# Nanobody variants against the Doc toxin

The target is the bacterial Doc toxin (death on curing protein).

Target sequence: MIVRIAAKAERDLEAIGDRIAVDNPARALGFVSELRDKCFGLADFPERFPLVPRYEAHGVRHRVHGSYLIFYRVQPEIVFHVLHGATDYADVRFAS

Starting nanobody, numbered sequentially along its chain: DVQLVESGGGLVQAGGSLRLSCAASGFTIEDADTYWGRQAPGKGREWVSFIDSYSGSIAYASSVKGRFTISRDNAKNTLYLQMNNLKPEDTALYYCAKEGGGETGGPSSWGQGTQVTVSS

This is the structural model for those sequences.
């Protein structure tokens, strides 16, 4: 098991799915599956995706899927948030 | 079921060009995150170029940026790597890959590779 999805990120994925499901339940399931696939796709060459501005020293990276950002770090490899790109992530906590 | 077959490798002089092809089966290349990687003799594997299925966004390793171009032909279910201005340090086994996924974070699916040898 190389990539972990933290409890915070699992809650993010659930909330995204719930939000989409209001209008399109079938699409909600597919979209969350796509996000999960991209999270686990970070197992190989996770440095392909850029460091987040202002969080470089913490090793925080993001990968884009649609309008969403998958926030992760590499050592240990953990996805700790999945947020809409319009979210003000200045308040996102990536430790603990 | 997922299969990737690379072709187009060979011997070329420095400064030359090659175009690699990767025929995919068992999945639709348009729907998958795919990339090229390479492994030089006695070295670990490195990524070369990536294309995102959702947006079509493309990225390159710094060592090849400006010289290599990734592309795909969805009708042929084929990924390409155009390599220009080749250098001896580009000598490697080149392979294409479908990014892994699923709950366990399974590894990428790779082809067997095609050898590229660049002579000085």
């Amino acid at each position: 098991m190389i990539v972990r999805i933290a409890a915070k990120a699992e809650r993010d994925l659930e909330a995204i799915g719930d939000r989409i499901a209001v209008d399109n339940p079938a699409r909600a399931l597919g979209f969350v599956s796509e996000l999960r696939d991209k999270c686990f796709g970070l197992a190989d060459f996770p440095e392909r995706f850029p460091l987040v501005p202002r969080y470089e020293a913490h090793g925080v990276r993001h990968r884009v899927h649609g309008s969403y950002l998958i926030f992760y770090r590499v050592q240990p490899e953990i996805v700790f948030h999945v947020l809409h790109g319009a979210t003000d992530y200045a308040d996102v906590r990536f430790a603990s | 079921d997922v299969q990737l077959v690379e072709s187009g490798g060979g011997l070329v002089q420095a400064g030359g060009s090659l175009r690699l092809s990767c025929a995919a089966s068992g999945f639709t290349i348009e729907d998958a995150d795919t990339y090229w990687g390479r492994q030089a003799p006695g070295k670990g594997r490195e990524w070369v170029s990536f294309i995102d299925s959702y947006s079509g966004s493309i990225a390159y390793a710094s060592s090849v940026k400006g010289r290599f171009t990734i592309s795909r032909d969805n009708a042929k279910n084929t990924l390409y790597l155009q390599m220009n201005n080749l250098k001896p340090e580009d000598t490697a086994l080149y392979y294409c890959a479908k990014e892994g996924g699923g709950e366990t974070g399974g590894p990428s699916s790779w082809g067997q590779g095609t050898q590229v040898t660049v002579s000085s």

None of these binders has been made or assayed, and all structures and outcomes are computed predictions.

## Design 1: Positions 52 and 54

Two mutations alter the binder's CDR2 loop: D to T at position 52 and Y to W at position 54. In the starting design, D52 forms a salt bridge with target K38, and Y54 rests against target F31, H65 and G66.

Together, these mutations greatly weaken the predicted interaction. The variant cannot be placed reliably on the target, so its contacts are unknown. Losing the charge pair or enlarging the ring could each be responsible. The starting design is kept.

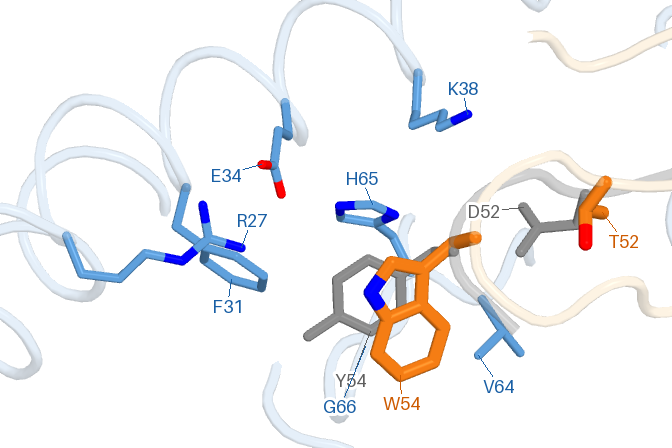
D to T at position 52 and Y to W at position 54, with old side chains in gray, new ones in orange and target residues, including F31, K38 and H65, in blue. These views use one predicted model apiece and draw its polar contacts as dashes; some don't hold up in repeat predictions, and the text doesn't count them.

## Design 2: Positions 35 and 100

The mutations are Y to F at position 35 in CDR1 and G to H at position 100 in CDR3. Y35 lies against target F45, while G100 only grazes target D37, F40 and G41.

With both introduced, predicted affinity holds steady. F35 still meets target F45, and H100 makes the same faint contacts as glycine. The ring at position 35 probably matters more than its hydroxyl. Neither mutation is carried forward.

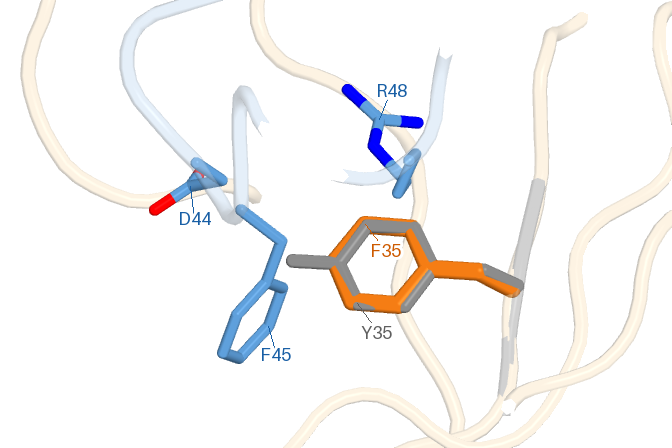
Y to F at position 35, beside target D44, F45 and R48.

## Design 3: Position 103

This design changes E to L at position 103 in CDR3, where the glutamate makes only marginal contact with target F40.

The variant is predicted to be an improved binder and becomes the best design so far. L103 itself merely brushes target D37. Elsewhere, binder Y35 gains packing and a hydrogen bond with target D44, while binder S108 loses its backbone hydrogen bond to that residue. The loop may settle differently, but the contacts do not clearly explain the gain.

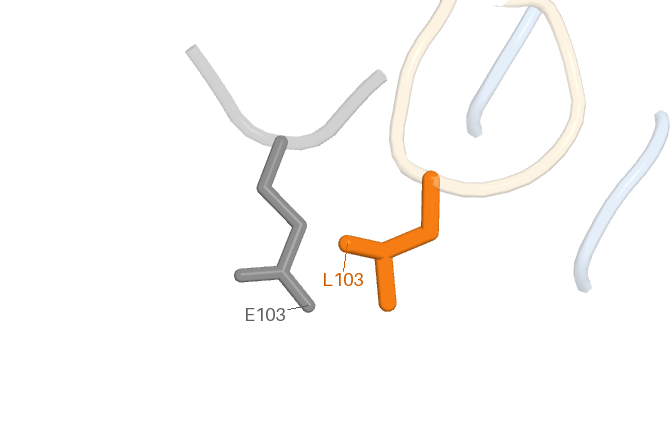
E to L at position 103, with the old binder laid onto the new pose and no target residue near enough to draw.

## Design 4: Positions 103 and 108

CDR3 receives L to D at position 103 and S to T at position 108. In the best design so far, L103 lightly touches target D37, and S108 lightly touches target D44.

Against that design, the variant ties on predicted affinity. D103 forms a salt bridge with target R36 but also sits near the negative charge of target D37. T108 packs against target D44 and hydrogen bonds to it. Repulsion and the cost of shedding water may offset these new contacts. Neither mutation is kept.

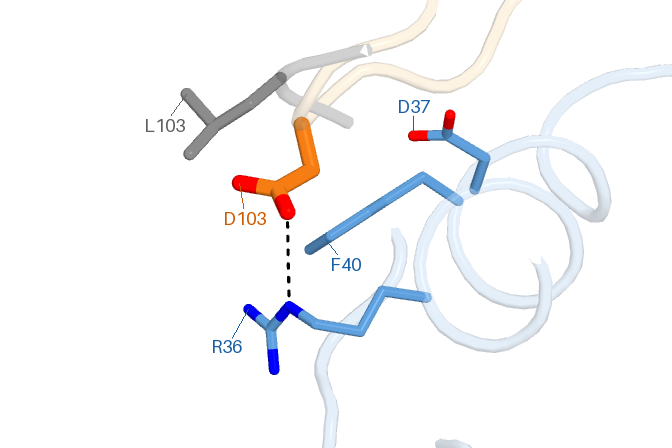
L to D at position 103, with target R36, D37 and F40.

## Design 5: Position 99

The mutation is E to W at position 99 in CDR3. E99 sits against target G41 and forms salt bridges with target R48 and R63.

This single mutation sharply weakens the predicted interaction, and no dependable binding pose emerges. Tryptophan cannot balance the charge of two arginines, and its large ring may not fit where the glutamate lies. Design 3 remains the best so far.

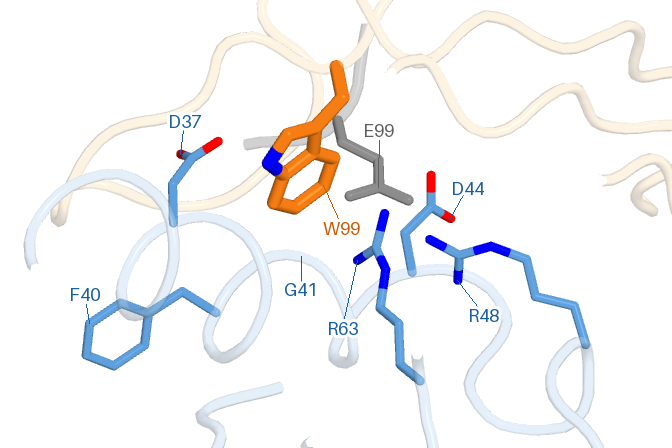
E to W at position 99, among target residues including G41, D44, R48 and R63.

## Design 6: Positions 101 and 102

Two neighboring CDR3 residues change: G to T at position 101 and G to E at position 102. G101 skims target D37 and F40, and G102 makes a backbone hydrogen bond to D37.

With these mutations introduced, predicted affinity rises, giving a new best design so far. T101 packs against target D37. E102 keeps the backbone hydrogen bond, lies against target R36 and F40, and forms a salt bridge with R36, although it is close to the like charge of D37. Binder S108 regains its backbone hydrogen bond to target D44 as binder Y35 lets go of that residue.

The added packing and charge pairing probably outweigh the repulsion, and replacing glycines may also stiffen the loop. Neither mutation can be credited alone.

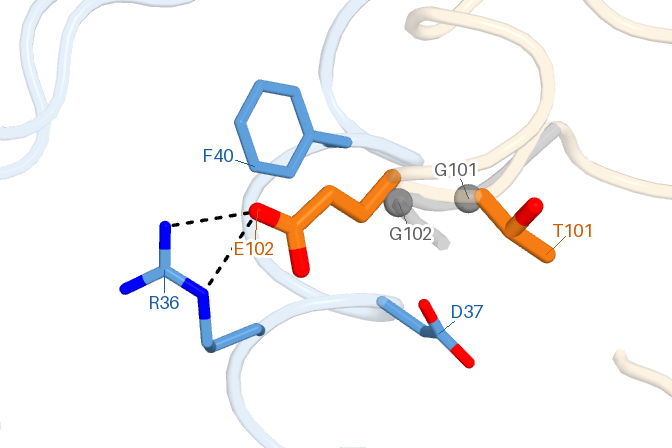
G to T at position 101 and G to E at position 102, with target R36, D37 and F40.

## Design 7: Positions 54 and 99

This design combines Y to Q at position 54 with E to Y at position 99. Y54 contacts target F31, H65 and G66, while E99 touches target G41 and pairs with target R48 and R63.

The variant is predicted to be a severely compromised binder, with no trustworthy pose, and is set aside. As in design 5, loss of the acid at position 99 is a plausible cause, though removing the ring at position 54 may contribute.

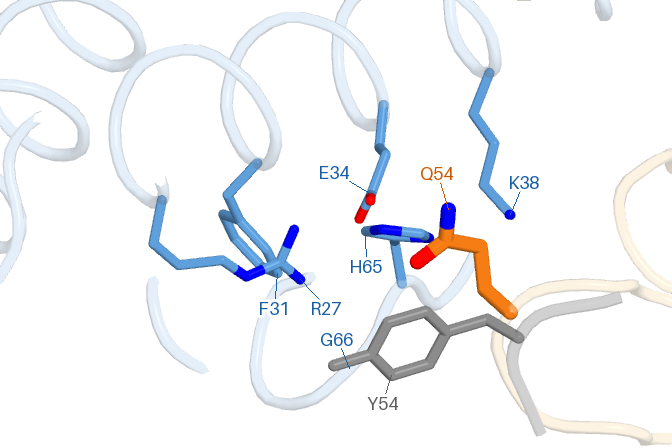
Y to Q at position 54, with the variant laid onto the earlier design's pose near target F31, K38, H65 and G66.

## Design 8: Positions 101, 102 and 103

The mutations are T to G at position 101, E to G at position 102 and L to S at position 103. T101 rests on target D37, and E102 engages target R36, D37 and F40. L103 has no persistent target contact.

Against the best design so far, the variant loses heavily on predicted affinity. G102 and S103 both make backbone hydrogen bonds to target D37, but G101 hardly reaches it, and the salt bridge and packing from position 102 are gone. Backbone bonds apparently cannot replace those side chains, which agrees with design 6. That design is retained.

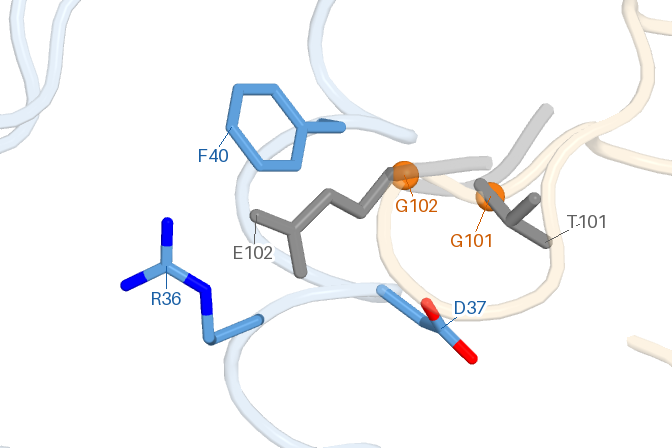
T to G at position 101 and E to G at position 102, with target R36, D37 and F40.

## Design 9: Positions 30, 103 and 107

This design has E to K at position 30 in CDR1, plus L to E at position 103 and P to R at position 107 in CDR3. E30 and L103 make no lasting contact with the target, and P107 just reaches target A43 and D44.

As a set, these mutations strengthen the predicted interaction, and all three enter the best design so far. K30 and E103 have no stable target contacts either, and R107 only grazes target D44, so direct contacts do not explain the result. A more positive binder might suit the acidic residues nearby, but that is conjecture. Position 103 is glutamate again, so leucine there is not required in this setting.

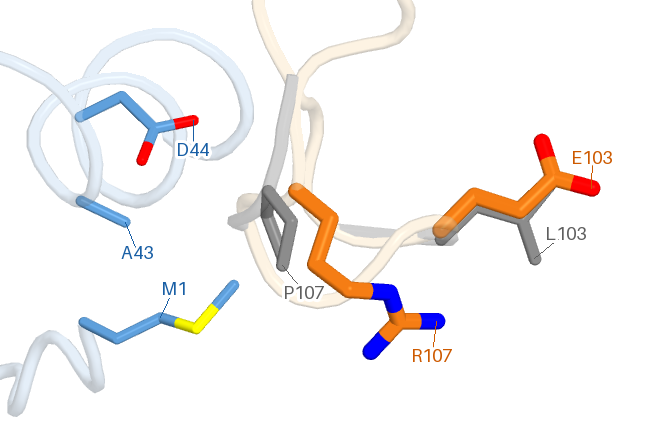
P to R at position 107 and L to E at position 103, with target M1, A43 and D44.

## Design 10: Position 50

The mutation is F to Q at position 50 in CDR2, where the phenyl ring lies against target R48 and F49.

With glutamine in place, predicted affinity is about the same. Q50 still packs against target F49 and now hydrogen bonds to R48, while binder S53 gains a hydrogen bond to target K38. Polar contacts seem to compensate for the lost ring. F50 is kept.

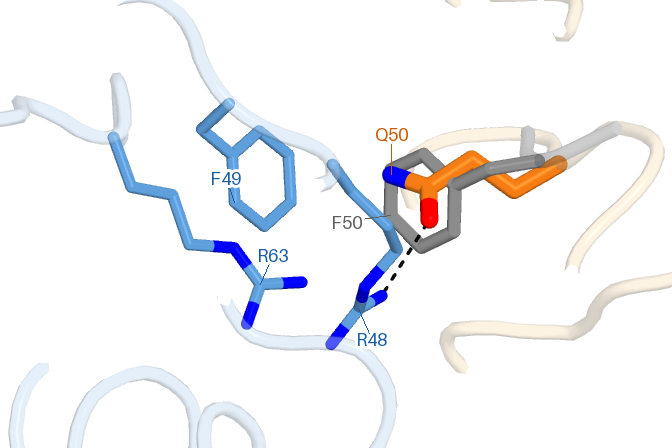
F to Q at position 50, with target R48, F49 and R63.

## Design 11: Position 59

CDR2 receives A to F at position 59. The small alanine scarcely touches target R48.

The variant is predicted to be equivalent to the best design so far and is not carried forward. F59 packs against target F49, but this extra contact brings no evident benefit, perhaps because the ring stays partly exposed.

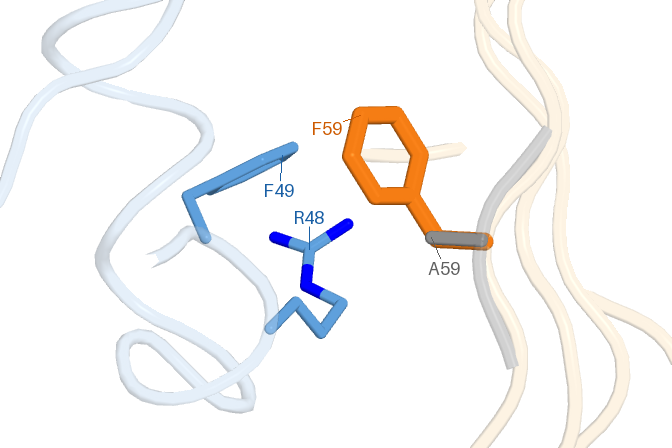
A to F at position 59, with target R48 and F49.

## Design 12: Positions 50, 100 and 101

The mutations are F to H at position 50, G to D at position 100 and T to Q at position 101. F50 rests on target R48 and F49, G100 brushes target D37, F40 and G41, and T101 packs against D37.

Against the best design so far, the variant loses on predicted affinity and is dropped. H50 hydrogen bonds to target R48 but lacks the F49 packing that both phenylalanine and glutamine provide. D100 makes no consistent contact, Q101 still meets target D37, and binder S53 gains a hydrogen bond to target K38. Lost packing or an added acid near D37 could be the cause, and this design cannot separate them.

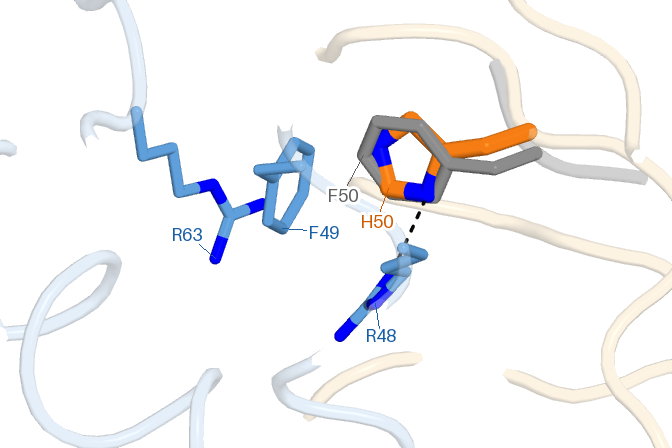
F to H at position 50, with target R48, F49 and R63.

## Design 13: Positions 101 and 106

CDR3 receives T to Y at position 101 and G to V at position 106. T101 lies against target D37, while G106 makes glancing contact with target F40, A43 and D44.

The pair greatly weakens the predicted interaction and is not kept. Y101 packs against target D37 and F40, V106 has no sustained contact, and binder Y35 gains a hydrogen bond to target D44. However, binder E102 loses its packing and salt bridge with target R36, along with its backbone hydrogen bond to D37. One or both larger side chains probably reshape the loop and displace this unchanged neighbor.

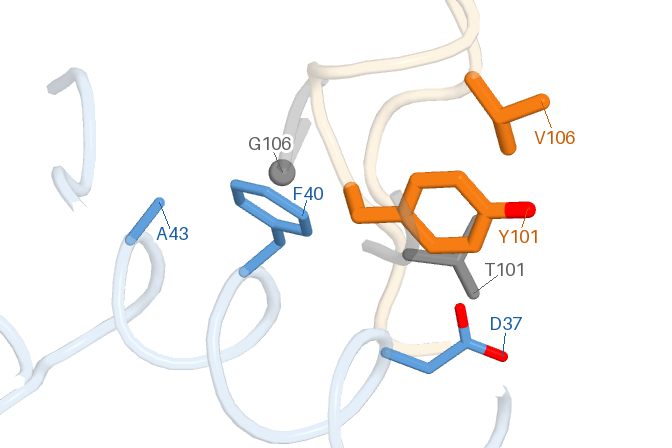
T to Y at position 101 and G to V at position 106, with target D37, F40 and A43.

## Design 14: Position 108

The mutation is S to L at position 108. The serine holds target D44 through both backbone and side-chain hydrogen bonds.

With leucine introduced, predicted affinity falls. L108 keeps the backbone bond and packs against target D44 and F45, but has no hydroxyl to offer. Binder Y35 leaves F45 to pack and hydrogen bond with target R48, and binder E102 moves away from the charge of target D37. The lost polar contact and the displacement of Y35 likely outweigh the gains. S108 stays.

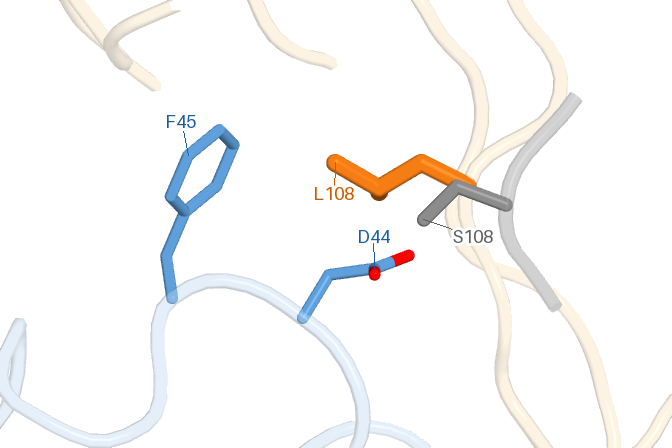
S to L at position 108, with target D44 and F45.

## Design 15: Position 52

This design changes D to R at position 52, where the aspartate forms a salt bridge with target K38.

The variant is predicted to be a much poorer binder. The salt bridge disappears, and R52 only skims target F49 and V64. A long, positive side chain is probably a poor match for a site beside lysine. This also suggests that losing D52 contributes to the outcome of design 1. The aspartate is retained.

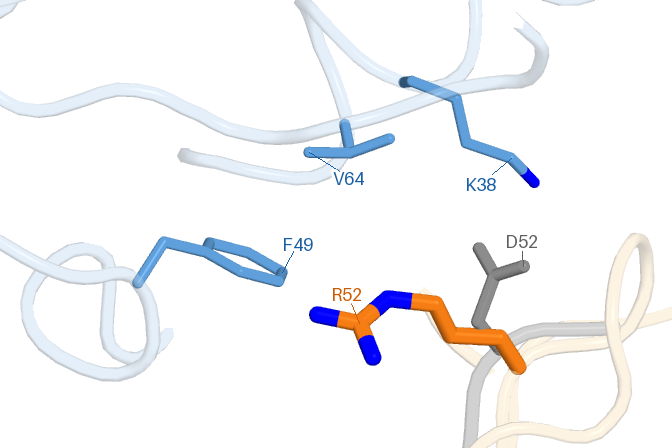
D to R at position 52, with target K38, F49 and V64.

## Design 16: Position 99

The mutation is E to L at position 99, replacing the residue that rests on target G41 and bridges target R48 and R63.

Against the best design so far, the variant loses on predicted affinity and is not kept. L99 makes only faint contact with target G41, D44, R48 and R63. Binder D52 picks up a salt bridge with R63 and binder Y35 a hydrogen bond to D44, while binder S108 loses its backbone bond to D44. The missing charge is again the likely cause. The penalty is milder than with tryptophan in design 5, possibly because leucine is smaller, although the parent designs also differ.

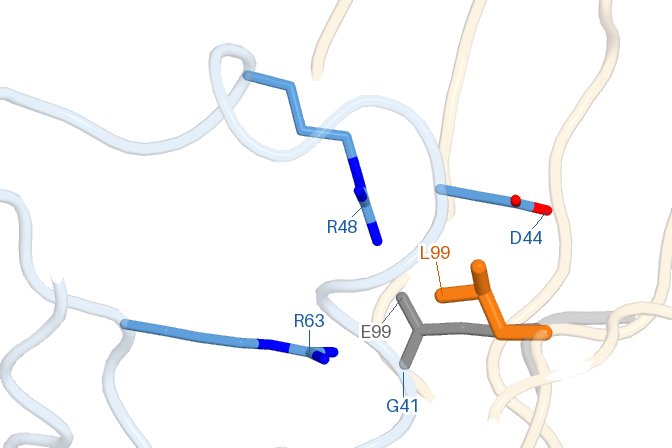
E to L at position 99, with target G41, D44, R48 and R63.

## What the predictions favor

Design 9 is the best overall, with a confidently modelled interface and far better predicted binding than the start. Its net mutations are E to K at position 30, G to T at position 101, G to E at position 102 and P to R at position 107.

Final sequence: DVQLVESGGGLVQAGGSLRLSCAASGFTIKDADTYWGRQAPGKGREWVSFIDSYSGSIAYASSVKGRFTISRDNAKNTLYLQMNNLKPEDTALYYCAKEGTEETGGRSSWGQGTQVTVSS

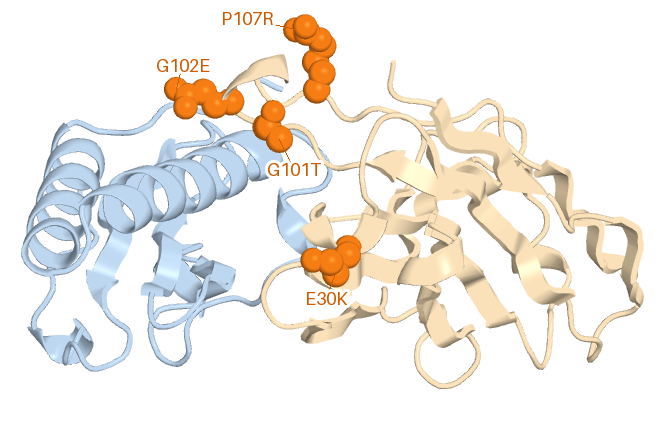
The final complex, with the target in pale blue, the binder in pale orange and side chains that differ from the start as orange spheres.

Above all, the predictions favor acidic binder residues facing the target's basic ones. E99 pairs with target R48 and R63, and D52 with target K38, and single mutations support both. Binder D33, which is never varied, bridges target K38 and R63. In CDR3, T101 and E102 are favored as a pair, covering target D37 and F40 and adding a salt bridge to R36. Position 108 suits a small hydroxyl-bearing side chain that can hydrogen bond to target D44.

Aromatic binder residues supply the surrounding packing: Y35 on target F45, framework W47 on target F45, E47 and R48, F50 on target R48 and F49, and Y54 on target H65 and G66. Phenylalanine at position 35 or 59 and glutamine at position 50 are tolerated without predicted gain.

The predictions disfavor a positive charge at position 52, hydrophobic or aromatic residues at position 99, and leucine at position 108. They also argue against CDR3 combinations that strip positions 101 and 102 back to glycine or pull E102 away from target R36.